# Mutations at a minibinder's interface with a Bacillota hydrolase

The target is a hydrolase from Bacillota, or possibly one domain of it.

Target sequence: MAQEANVLMGLSVKAMIFHEGKLLLLQKNDAEGLHHWEFPGGGLRFTEDFEAGLRREVREETGLSITLEAPAGIWSYQKKDGQFLNGVIFTAMADTDKVSLSEEHLAYRWVTPEELPSYRLHGSLQRSLKQMKQFSYEKSHALLRGFLSAI

Starting 94-residue binder: SRRRELLDAALARMEELAPDIARSERAYANVEIELESGEVRPFRLDLSRDPFEPDDEEREEYIMLYFRGALRLGLRDAEKRSPLRRVRISVEQG

The site centres on target residues E114 to K130, a stretch of helix and loop, with H36, Y77 and Q78 alongside. The binder meets it with its second strand, the following loop and its second helix. All structures and binding effects here are computed, and none is measured. Each mutant is compared with its parent, the best design up to that point.

## The binder's loop and second helix

With E53D/G69A/A70F, predicted binding drops sharply. In the parent, binder E53 forms a salt bridge with target R120, while G69 and A70 lie by target S118. The mutant cannot be placed reliably. The shorter acid may miss R120, or the added bulk may crowd the helix.

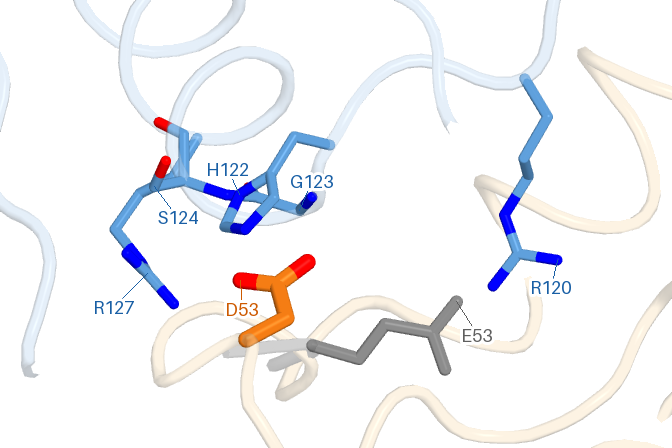
E53D overlaid on the parent's pose near target R120, H122 and R127, with the old side chain gray, the new one orange and target residues blue. These views use one predicted model apiece and draw its polar contacts as dashes; only those that persist from model to model count as bonds in the text.

A binder carrying E53D/Y66M is expected to underperform the parent by a wide margin. Binder Y66 rests against target S118, Y119 and R120, and flexible methionine may replace its flat ring poorly. No dependable pose emerges, and the change to E53 could also be responsible.

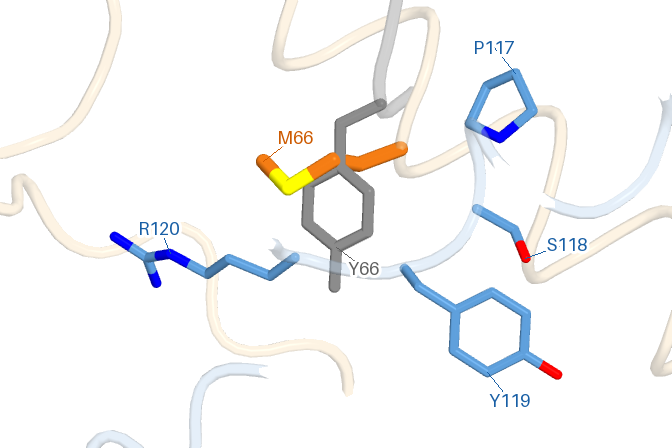
Y66M beside target P117, S118, Y119 and R120.

The model estimates that R26L/D50Q greatly diminishes binding. Binder R26 only grazes target L34, but D50 hydrogen-bonds to target H36 and the G123 backbone. Longer, neutral glutamine may not reproduce that geometry, although the mutant's position is too uncertain to tell.

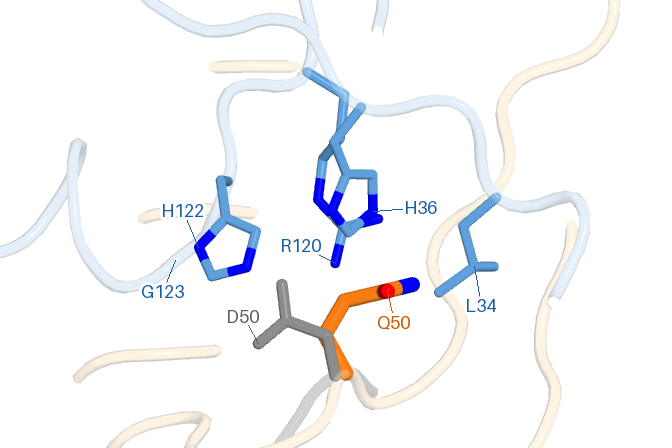
D50Q overlaid on the parent's pose near target L34, H36 and G123.

Y62R/R72F is predicted to bind far more loosely than the parent. It removes binder Y62's ring from target Q126 and the charge that pairs R72 with target E114. Either loss could account for the lack of a settled pose.

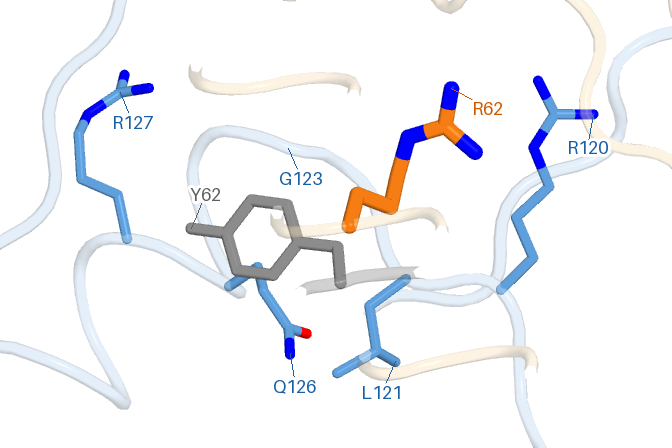
Y62R near target L121, Q126 and R127.

## The loop and its neighbours around target H122

The next mutant, P51D/P54L, helps predicted binding greatly. Binder P51 makes no lasting contact, whereas D51 lies against target Y77 and hydrogen-bonds to Y77 and H122. L54, much like the proline before it, only brushes the target.

The surrounding contacts also shift. Binder D46 gains a salt bridge with target R120, and E58 gains one with R127. Binder F52 trades its backbone hydrogen bond to R127 for packing, D50 loses its hydrogen bond to H36, and E53 loses its bridge to R120. The new aspartate is a plausible source of the gain, but removing the prolines may also let the loop settle differently. This mutant becomes the parent.

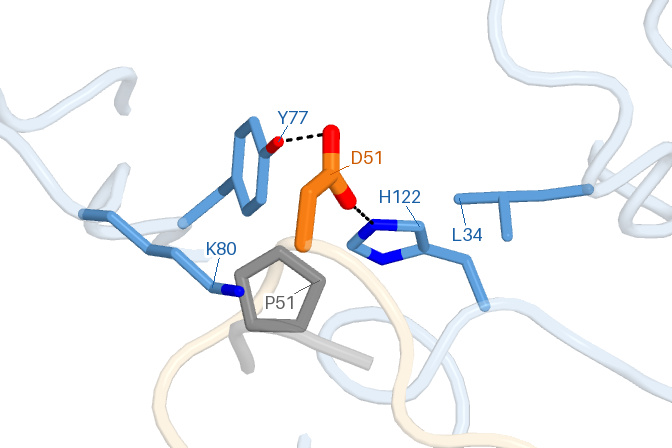
P51D beside target Y77 and H122.

L47W/F52W/Y66Q binds much more loosely in the prediction. Binder L47 is marginal to the interface, but F52 nestles among target Y77, H122, G123, S124 and R127. The tryptophans may be too bulky, and glutamine gives up the Y66 ring. The computed pose is too doubtful to distinguish these effects.

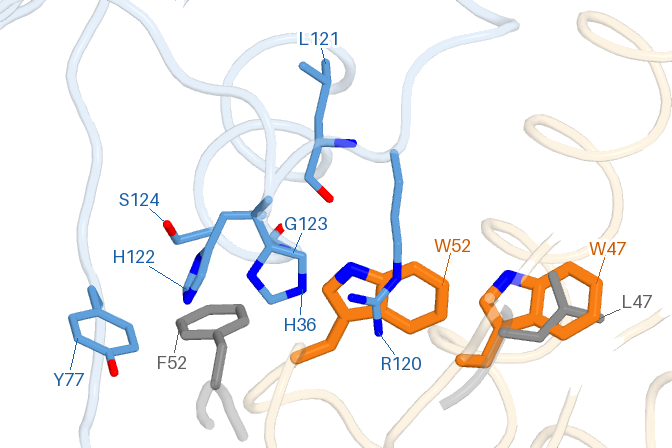
F52W and L47W overlaid on the parent's pose near target Y77, R120 and H122.

With S48G/D51Q/R72L, modelled binding falls steeply. Binder S48 holds target R120 through a backbone hydrogen bond, which glycine could keep, though with a floppier loop. Glutamine changes the reach and charge of D51, and leucine's side chain cannot replace R72's hydrogen bond to the target E114 backbone. No reliable complex results.

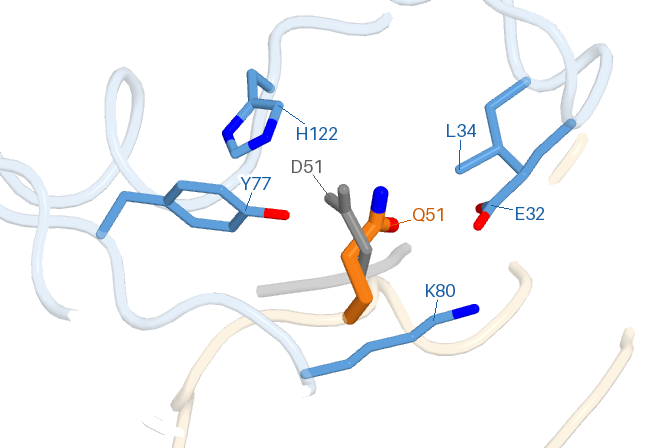
D51Q near target Y77, K80 and H122.

A binder with D51E/Y66M/R76F is expected to trail the parent badly. Glutamate keeps D51's charge but may overreach target Y77 and H122. The Y66 ring is also removed, as is binder R76's salt bridge with target E114. With the docking unresolved, all remain possible causes.

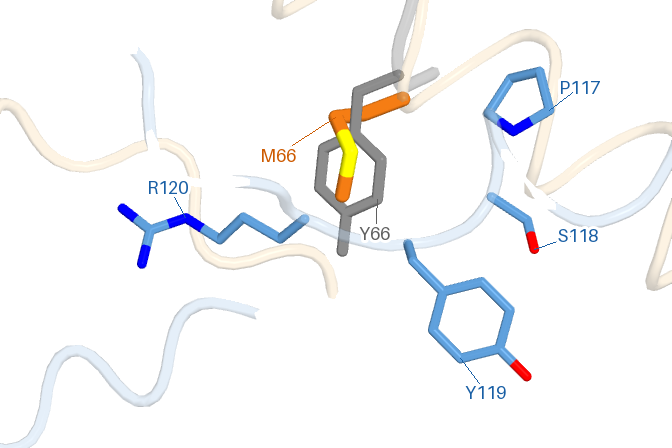
Y66M overlaid on the parent's pose beside target S118, Y119 and R120.

By the model's estimate, L47Y/D51F/L54Y severely reduces binding. Binder L47 and L54 make only glancing contacts, while phenylalanine cannot supply D51's hydrogen bonds. The added rings may also crowd the loop, but there is no trustworthy pose to confirm this.

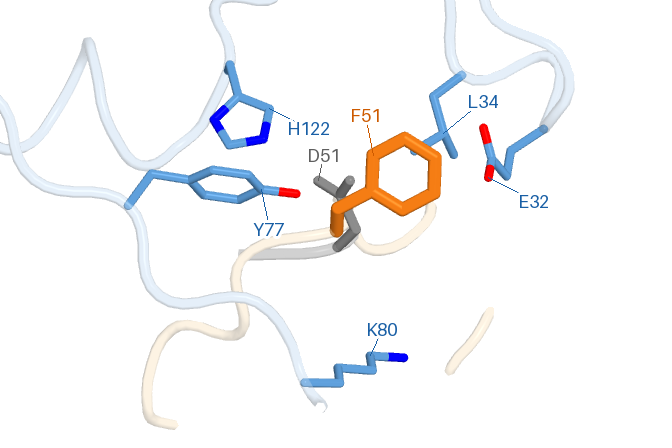
D51F overlaid on the parent's pose near target L34, Y77 and H122.

## The helix face and adjoining strand

R26Q/Y66F/R76K is predicted to be far looser than the parent. Binder position 26 stays clear of the target, F66 keeps the tyrosine's packing partners, and K76 retains the salt bridge to target E114, though not the packing. Elsewhere, binder D51 loses its hold on target Y77 and H122, while D50 gains bonds to H36 and R120 and F52 reaches K80. Losing the D51 contacts may matter, but the local changes do not explain why the loop responds.

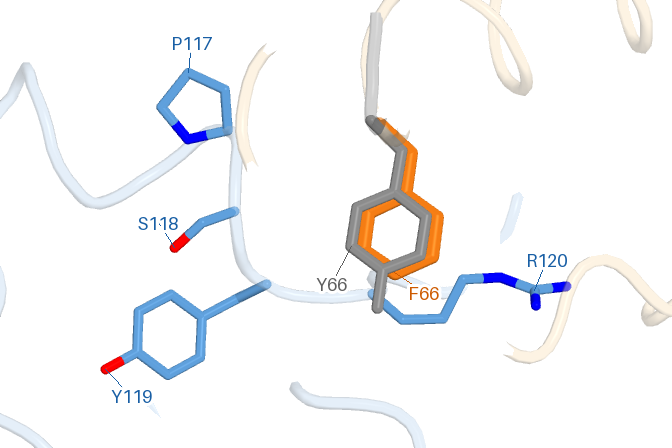
Y66F beside target S118, Y119 and R120.

The combination D46A/D51N/Y62F heavily impairs predicted binding. Alanine removes binder D46's salt bridge with target R120, and asparagine neutralises D51. Phenylalanine lacks the hydroxyl with which Y62 presumably bonds to the target L121 backbone. The mutant finds no clear placement, so these polar losses cannot be ranked.

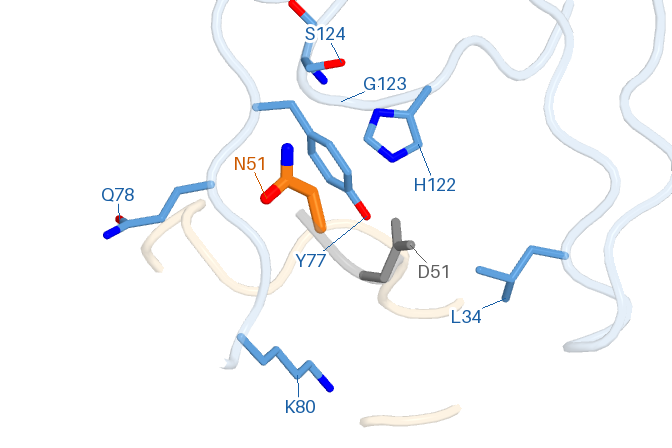
D51N overlaid on the parent's pose near target Y77 and H122.

A70G/R72F is modelled as binding much more weakly. Binder G70, like alanine, just skims target S118, and F72 packs against target E114 in place of arginine's hydrogen bond to its backbone. A ring is probably a poor partner for this acidic spot, and glycine may destabilise the helix.

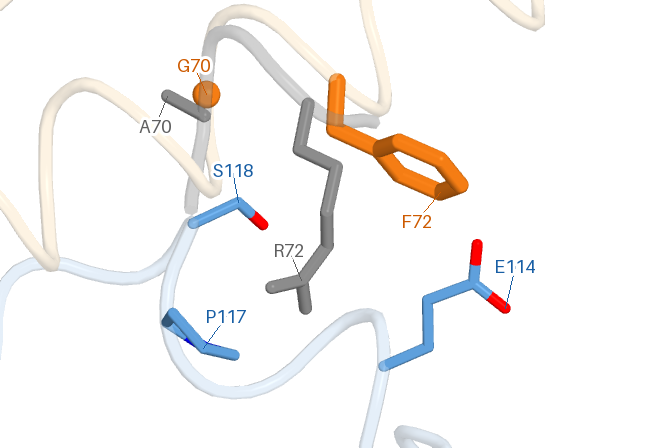
R72F and A70G near target E114, P117 and S118.

## Contacts around target S118, R127 and K130

With F52D/E53D/A70R, predicted binding rises sharply. Binder D52 covers less of the target than phenylalanine, but stays against H122 and G123 and hydrogen-bonds to the G123 backbone. Where E53 made only fleeting contacts, D53 packs on target Y77 and Q78, bonds to the Q78 backbone, and engages R127 through a salt bridge and its own backbone. Binder R70 lies against target S118.

Binder D50 also trades its bond to target G123 for one to H36 and shifts its packing to L34, L54 settles on G123, and D51 loses its bond to Y77. Short acids appear to suit this patch of backbone groups and basic side chains. E53D also occurred in two mutants predicted to bind poorly, so any benefit probably depends on its companions. This mutant becomes the parent.

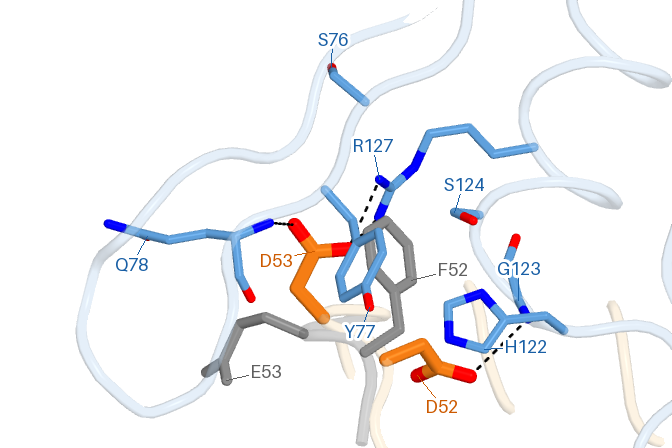
F52D and E53D near target Y77, Q78, H122, G123 and R127.

A binder containing R26A/E61K/Y62K is expected to fall far short of the parent. Binder R26 has no stable contact, but E61K puts a positive charge where an acid paired with target K130. Y62K adds another and removes the tyrosine that meets target L121 and Q126. Repulsion is a plausible reason that no convincing pose appears.

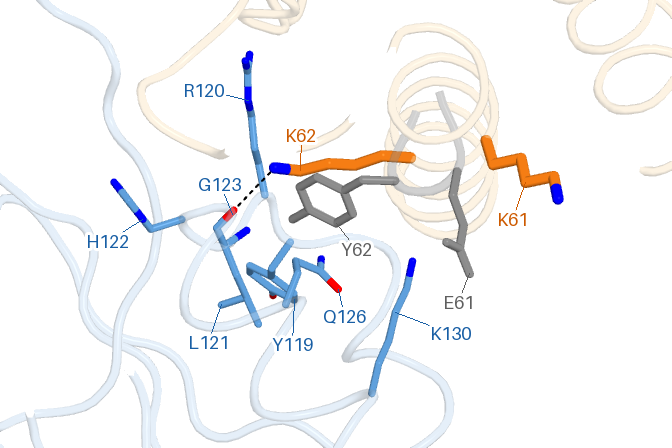
Y62K and E61K near target L121, Q126 and K130.

The model indicates that L47M/D52H/R70Y greatly weakens binding. Binder M47 remains peripheral, and Y70 packs on target S118 as arginine did. H52, however, loses the aspartate's contacts with target H122 and G123, and D53 no longer packs on Y77. Binder D50 gains a salt bridge to target R120, which apparently does not make up for the loosened loop.

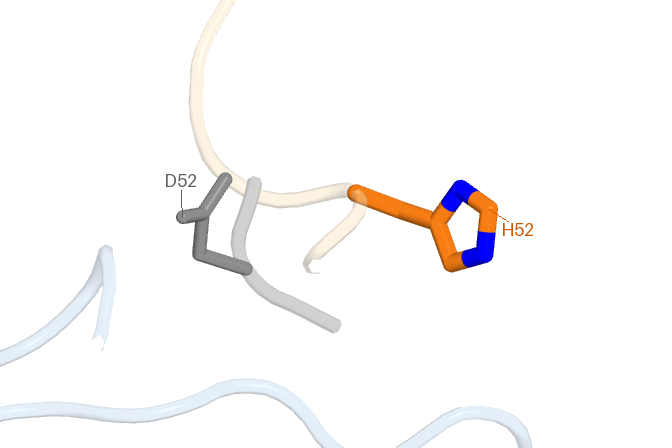
D52H with the parent laid onto the mutant's pose, where no target residue is close enough to draw.

D53P/L65I is predicted to be looser than the parent, by a clear but moderate margin. Binder P53 packs on target Y77, S124 and R127 and keeps the backbone bond to R127, but loses the salt bridge and the bond to Q78. Binder D52's bond to target G123 also disappears, while L54 gains packing on R127. I65 leaves target I151 and only grazes P117. The added packing seems not to repay these losses.

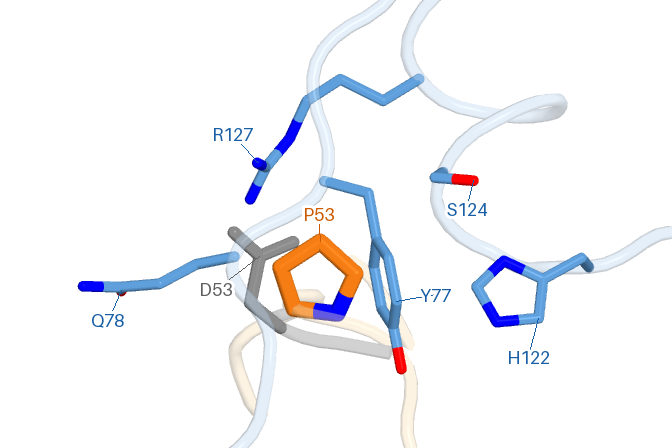
D53P near target Y77, Q78, S124 and R127.

## The overall interface

The best design carries P51D/F52D/E53D/P54L/A70R. It is predicted to bind far better than the starting design, with a confidently modelled interface.

Final sequence: SRRRELLDAALARMEELAPDIARSERAYANVEIELESGEVRPFRLDLSRDDDDLDDEEREEYIMLYFRGRLRLGLRDAEKRSPLRRVRISVEQG

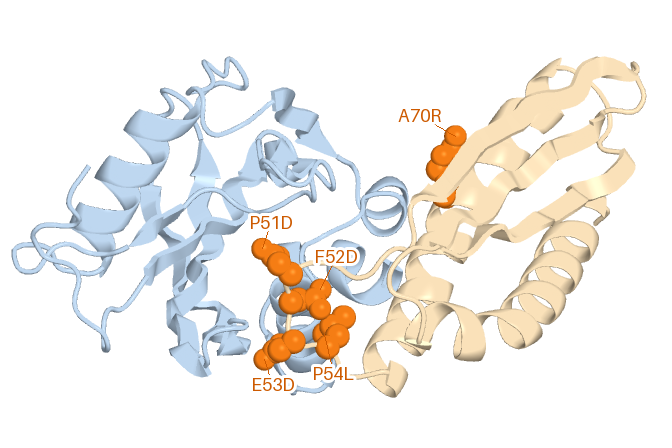
The final complex, with the target pale blue, the binder pale orange and side chains changed from the start as orange spheres.

Every mutant combines several changes, so preferences at single positions are inferences. The predictions favor short acids across binder positions 50 to 53, facing target H36, H122, G123, Q78 and R127. Next to them, binder D46 and S48 hold target R120 through backbone hydrogen bonds, and L54 rests on G123.

Along the helix, they favor acids at binder positions 58 and 61 opposite target R127 and K130, and arginines at 72 and 76 by target E114. Tyrosines at 62 and 66 cover target Q126 and S118 to R120, supported by binder L65 on I151, R70 on S118 and L73 on E114 and E115.

The changes to avoid, on these predictions, are replacing D51, adding bulky rings to the loop, placing positive charge opposite target K130, and giving up the helix tyrosines or the arginines facing target E114.